What a DUF6879 domain asks of a nanobody, one change at a time

The target is a DUF6879 domain-containing protein from Pseudonocardiaceae.

Target sequence: MTPDEYFADHAENFWRTDDSGCWKLERQQHFVESGDTSWDAFTAGDWPKALRLLEERRQKVADYEKRIARHGFEVRRVRVVEEPISPYLLWELNSLHIRRQVGGKIRVVDGAAAADLEREEVLPELFILGRKVIYQVLYTENGELEGARKSEDPGLIHHWTATVRRLYDDGEDLRTFFAREVAGRRLSPTC

Starting nanobody: QVQLVETGGGLVQAGGSLRLSCAASGRSFDFMTMAWFRQAPGTEREFVALINSLGDTIYADSVKGRFVISRDNDKNMAYLQMNSLKSEDTAIYYCGAVYFVPSRLRLRPSAYKYWGQGTQVTVSS

A model of the two together, with the target as the first chain:
């Protein structure tokens, strides 16, 4: 699937997610955030503007989380964080922190723990919608979205849901991680 | 498939205001980037404003400070409030939509997949 096909298919299926919920696994330490004005400000070297733009989204993110709850499912995200924390990740973790504060379910997995699992099976970029569909999200080496591979295979969905659930259950709540490792830090972007 | 319908165009005197509306079909509106473009006779379709799924906005320099784009995800509506209208704002205004657009292409009409039929705005002096 192309990037636009992936987003369109995801949008069509997301609000029909069953009670197994959504699971998102983010493994890569850098992505290009096309169309994000806060990311544009960050890469232009304007950290105060980047943070202000993230904060301005708070109410819309809160409304989105309320809508999910009214549909009767949950969205759980696992974010793998390697040390040292990259400039991209410092920006992203500020964005995710806002989502966590308004009800998003986000846990951090240490890079070493992820690497241990990767000795047996590579951890892909995943977005799972209930028991119905799994997307392997595809990125270039530079972190640009290339599209996705879609599967509706119940065995594949079950396998990866179990894997991401285990990572989530063993992960650290983003609020705790953020307060310890991120809060108060300022970075000049490397763009 | 997403269908878009523009309304709110008309004749207005310079200095006046108009509000354009874009109604979208379907249940996937809140994931889309919505944009307004305009086309005067003998010209190419030019970017006016966009609002992405996160609510971020970008404006063409020629309209910045005068036009305000907004969206209502509950009603599947995008809006363009046009104030302090000038004769050079006379054009057919088109609503465009897309699920994903790279930052480098977001001002280009070719990046948008869904279009309305347009609504005429005429500003008299």

Whether each change strengthens, weakens or preserves binding was judged by computation, as were all the structures, and nothing here was measured. Residues are numbered sequentially along each chain.

The first mutant is R106P. Binding with R106P is predicted to worsen sharply. R106 sits in CDR3, the nanobody's third binding loop, and in the starting model it forms a salt bridge with the target's D40. Proline has no charge to offer D40, which probably accounts for much of the loss. The model doesn't place this mutant reliably, so its new contacts can't be read. The start remains the best design so far.

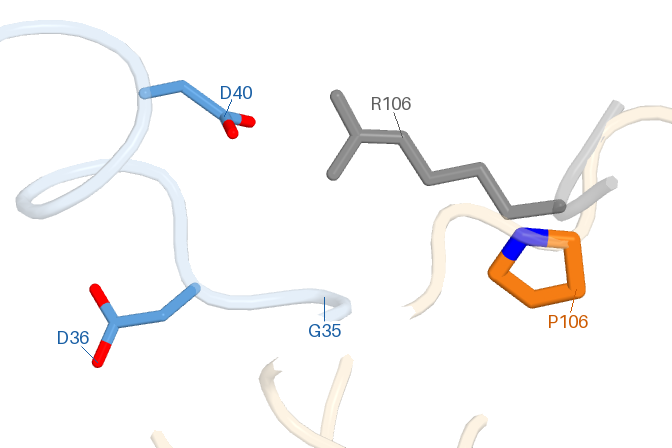
Close-up of R106P laid onto the earlier design's pose, with the old side chain in gray, the new one in orange and target residues G35, D36 and D40 in blue. These views use one predicted model apiece and draw its polar contacts as dashes; a bond that most other predictions lack is treated as absent in the text.

Next comes S103T, also in CDR3. Versus the best design so far, S103T is predicted to bind about equally well. The S103 side chain hydrogen-bonds to the backbone of the target's G35, and T103 makes the same bond. Threonine keeps serine's hydroxyl and adds only a little bulk, which likely explains the tie. The start is still the design to beat.

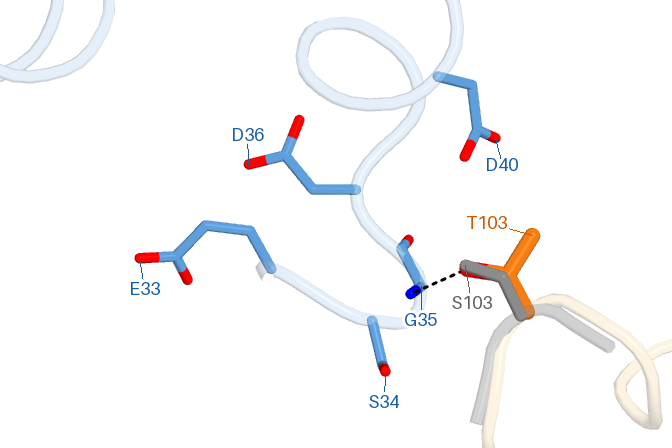
Close-up of S103T, with target residues E33, S34, G35, D36 and D40.

F31V/Y99V/F100Y/S103H changes one CDR1 residue and three in CDR3. This mutant is thought to leave the binder far less able to bind the target. In the start, F31 packs against the target's H10, A11, F14 and W15, while Y99 packs on F7, A8 and A11. F100 covers P3, F7, S34 and L145, and both Y99 and F100 hydrogen-bond to D4 through their own backbones. S103 holds the G35 backbone. No dependable pose exists for the mutant, but two valines in place of aromatic rings probably fill this greasy surface poorly. Which change does the most harm can't be told, and the start stays in place.

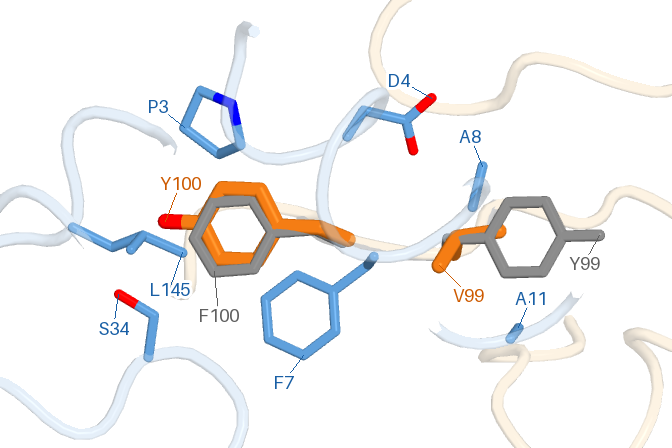
Close-up of Y99V and F100Y laid onto the earlier design's pose, with target residues P3, D4, F7, A8, A11, S34 and L145.

The next mutant is S28R/F100L. Swapped into the best design so far, this pair is predicted to impair binding to the target severely. S28, in CDR1, rests on the target's A11, and F100 has the broad contacts just described. Leucine is greasy but lacks phenylalanine's ring, and arginine is far larger than serine, so either could plausibly hurt. The modelled pose is too uncertain to choose between them. Neither change is kept.

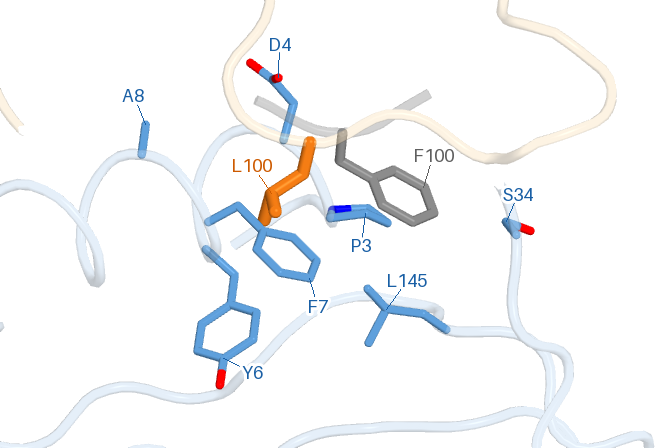
Close-up of F100L laid onto the earlier design's pose, with target residues P3, D4, Y6, F7, A8, S34 and L145.

D56V/S103Y pairs a CDR2 change with one in CDR3. Binding with D56V/S103Y is expected to worsen by a large margin. D56 is a busy residue: it forms a salt bridge with the target's R57 and hydrogen-bonds to both the side chain and backbone of T37, despite having the like-charged D36 nearby. Valine can make neither the salt bridge nor the hydrogen bonds, a likely part of the problem. Tyrosine is also much bulkier than the serine it replaces at 103. With no trustworthy pose, the blame stays shared, and the start carries on.

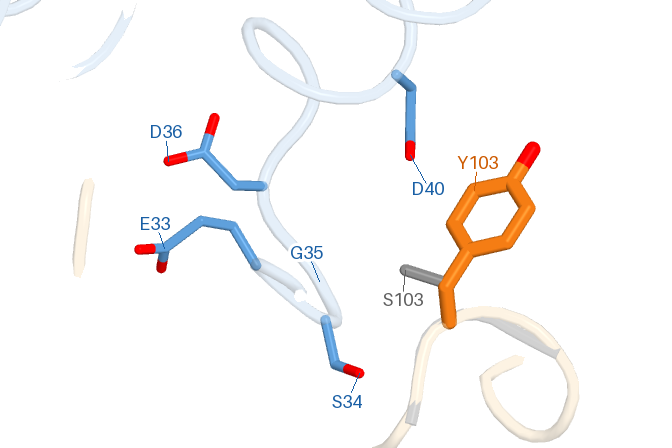
Close-up of S103Y laid onto the earlier design's pose, with target residues E33, S34, G35, D36 and D40.

F31W/D56Y/V101H/R106Y touches all three binding loops. Versus the best design so far, this mutant is predicted to bind far worse. It swaps one large aromatic for another at F31, and replaces V101, which only grazes the target's S34 and G35. It also removes the charges of D56 and R106, which face R57 and D40. Losing both charged partners is a reasonable suspect, though the four changes can't be separated and the pose is unreliable. The start is unchanged.

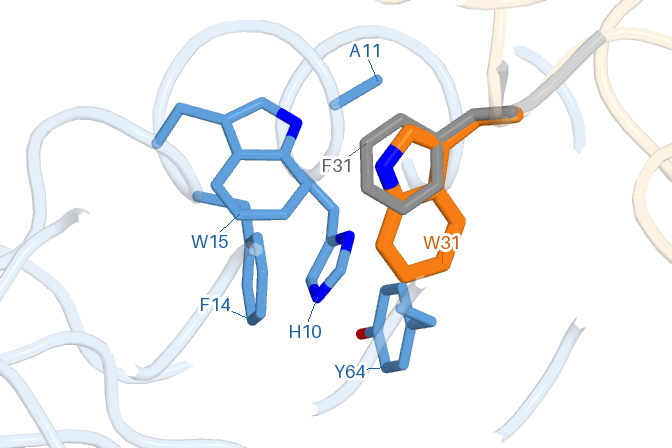
Close-up of F31W laid onto the earlier design's pose, with target residues H10, A11, F14, W15 and Y64.

D30E/I58L is a gentler pair on paper. The mutant is thought to leave this binder less able to bind the target. D30, in CDR1, forms a salt bridge with the target's R67, and I58, in CDR2, packs on T37. Glutamate keeps the negative charge and leucine keeps the greasy character, so the original contacts don't explain the drop, and the mutant's own pose is too uncertain to help. The start holds its place.

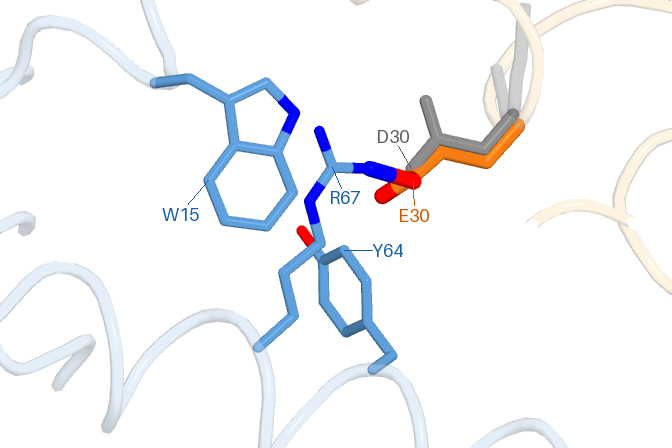
Close-up of D30E, with target residues W15, Y64 and R67.

P102T is a single change in CDR3. Swapped into the best design so far, it is predicted to boost binding to the target. P102 merely skims the target's S34, whereas T102 packs against it, and neighboring F100 now also packs on D4. The closer fit around 102 may be the reason, though the contact differences are small. P102T is carried forward, and this mutant becomes the best design so far.

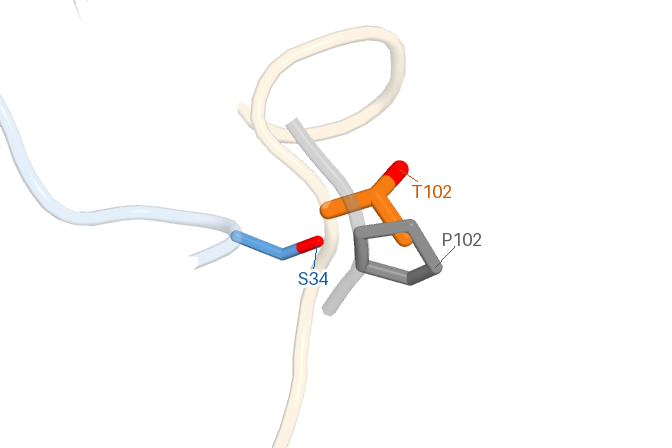
Close-up of P102T, with target residue S34.

L54A/D56E returns to CDR2. Binding with L54A/D56E is predicted to worsen greatly. L54 packs on the target's R57, the same residue that D56 engages by charge. Alanine gives up most of leucine's bulk, while glutamate keeps the charge on a longer side chain. Either the lost bulk or the altered length could matter, and no confident model of the mutant settles it. The P102T design remains the best.

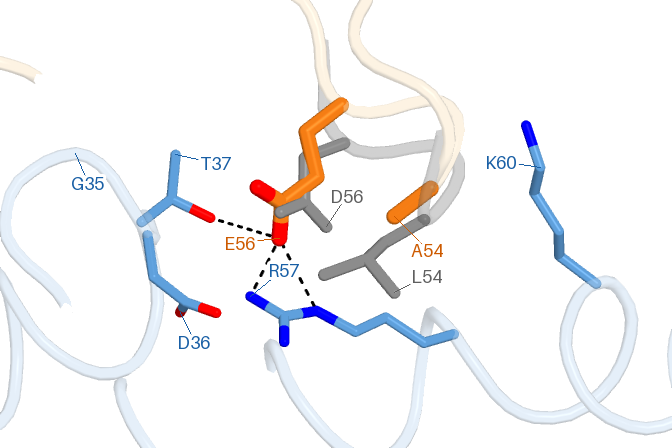
Close-up of L54A and D56E, with target residues G35, D36, T37, R57 and K60.

D56N/K113R changes CDR2 and the end of CDR3. Versus the best design so far, D56N/K113R is predicted to bind far worse. Asparagine is close to aspartate in size but uncharged, so it can't form the salt bridge with the target's R57. K113 packs on D4 and forms a salt bridge with it, and arginine would keep the positive charge. That makes the lost charge at 56 the likelier culprit, but the pair was never split and its pose isn't dependable. Neither change is adopted.

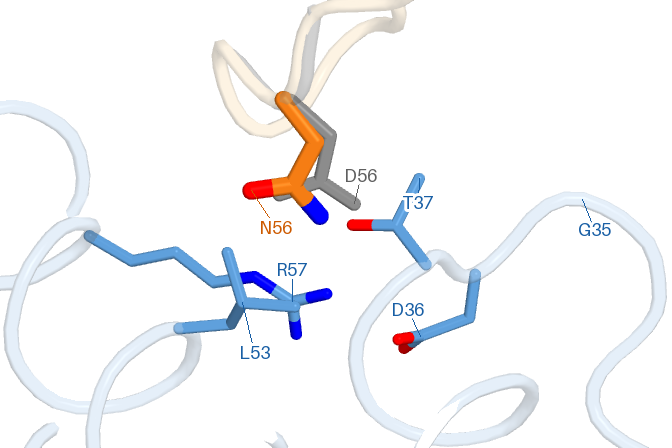
Close-up of D56N laid onto the earlier design's pose, with target residues G35, D36, T37, L53 and R57.

Y99F/F100Y in effect trades two neighboring aromatics. The mutant is thought to leave this binder better able to bind the target. F99 packs on the target's F7, A8 and A11 just as Y99 does. Y100 keeps F100's packing on P3, D4, F7 and L145, and its backbone hydrogen-bonds to D4. Elsewhere, L54 gains packing on D36, the framework residue D74 gains a salt bridge with R70, and the S103 backbone bonds to S34, while K113 stops packing on D4. Retaining both rings probably preserves the greasy contact, though the pair can't be divided. F100Y also appeared in the failed four-change mutant, so its company seems to matter. Both changes are kept.

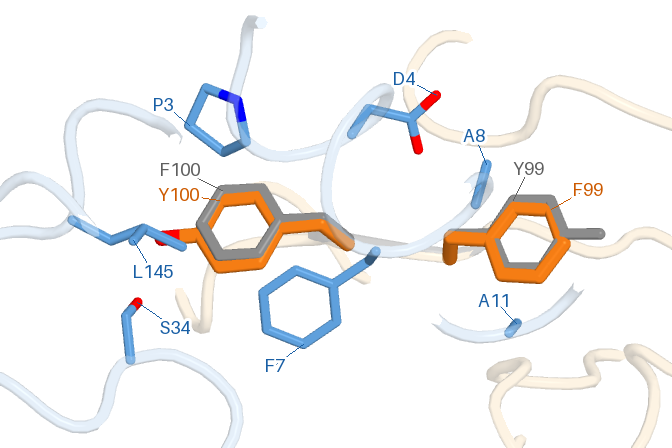
Close-up of Y99F and F100Y, with target residues P3, D4, F7, A8, A11, S34 and L145.

S53K/R104A alters CDR2 and CDR3. Swapped into the best design so far, the pair is predicted to boost binding to the target. The contacts say little about why. S53 only brushes the target's K60, K53 only brushes F7, and neither R104 nor A104 has a lasting contact. K113 does regain its packing on D4, a modest difference. Both changes go forward.

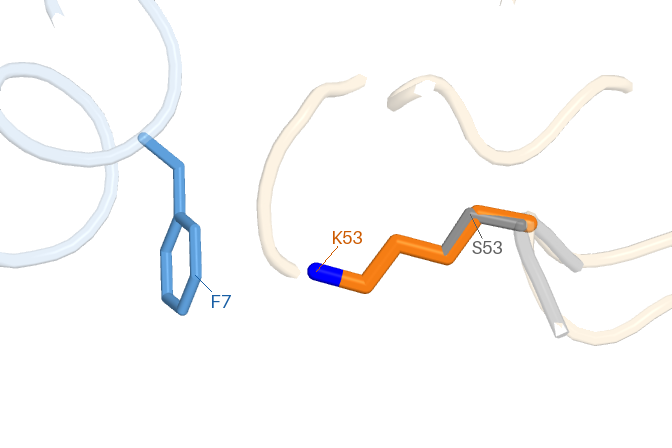
Close-up of S53K, with target residue F7.

S103I tests the serine position alone. Binding with S103I is predicted to worsen drastically. By now the S103 side chain hydrogen-bonds to the target's D40 and to the backbone of G35, while its own backbone bonds to S34. I103 keeps only packing on S34, and L54 and T102 lose their packing on D36 and S34. Isoleucine has no hydroxyl, which fits both this loss and the earlier tie with threonine. S103 stays.

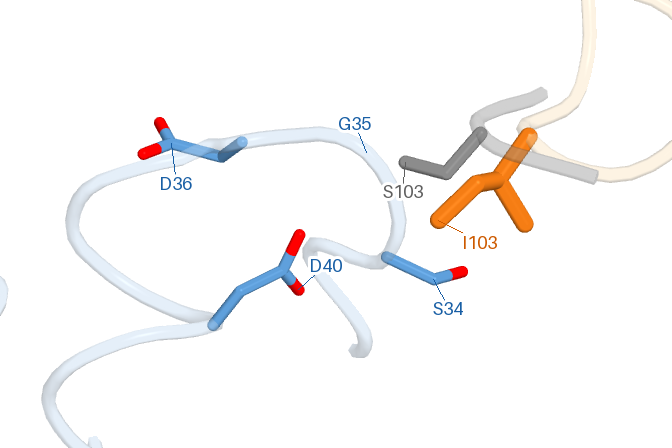
Close-up of S103I, with target residues S34, G35, D36 and D40.

T57I/R108K changes one residue in CDR2 and one in CDR3. Versus the best design so far, T57I/R108K is predicted to bind about equally well. None of the side chains, old or new, has a steady contact with the target, which probably explains the indifference. The best design so far is left as it was.

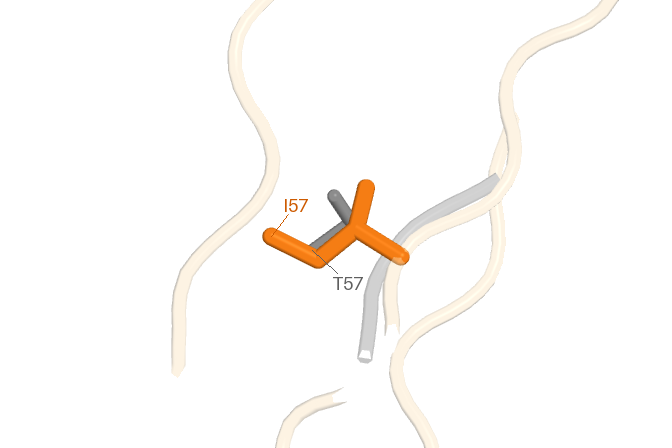
Close-up of T57I, with no target residue close enough to be drawn.

S28G/D30N/M32L/M34I sits entirely in CDR1. This mutant is thought to leave the binder better able to bind the target. S28 packs on the target's A11, while G28 only brushes A11 and W15. D30 packs on W15 and pairs with R67; N30 gives up that salt bridge but hydrogen-bonds to W15 and still packs on it. Positions 32 and 34 have no steady contact before or after, and Y100's backbone bond to D4 disappears. The new bond to W15 may help, but the contacts don't clearly account for the gain. All four changes are kept.

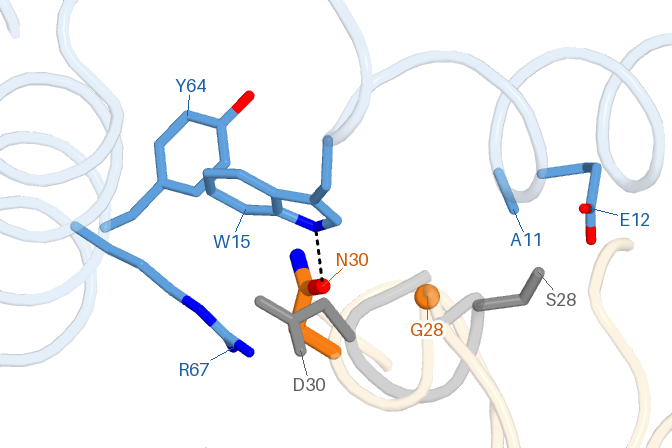
Close-up of S28G and D30N, with target residues A11, E12, W15, Y64 and R67.

This last mutant is the overall best, predicted to bind far better than the start.

Final nanobody: QVQLVETGGGLVQAGGSLRLSCAASGRGFNFLTIAWFRQAPGTEREFVALINKLGDTIYADSVKGRFVISRDNDKNMAYLQMNSLKSEDTAIYYCGAVFYVTSALRLRPSAYKYWGQGTQVTVSS

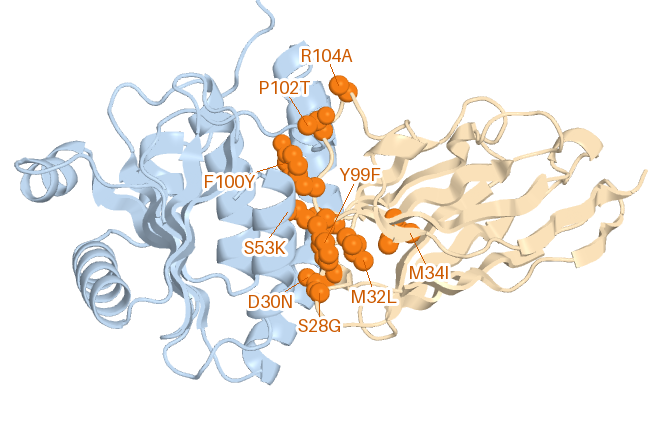
The whole final complex, with the target in pale blue, the binder in pale orange and the side chains that differ from the start as orange spheres.

What does this target want from a binder? The predictions favor aromatic side chains at 31, 99 and 100, over the patch formed by the target's P3, F7, A8, A11, F14 and W15. Phenylalanine at 99 with tyrosine at 100 does well; valine at 99 and leucine at 100 appear only in failed combinations.

Around that patch, charge and polarity matter. Position 103 favors a small side chain with a hydroxyl, serine or threonine, and isoleucine there is clearly costly. Position 106 favors arginine opposite D40, and proline is clearly costly. Aspartate at 56 looks important for R57 and T37, since every mutant that replaces it fares far worse, though always alongside other changes. Keeping leucine at 54 and lysine at 113 is prudent on similar, shared evidence.

Position 102 favors threonine over proline. At 30, the salt bridge to R67 seems dispensable, since asparagine sits in the best design. Positions without steady contacts, such as 57 and 108, look free to vary. Above all, the predictions advise against stripping out the charged partners or trimming the aromatic rings.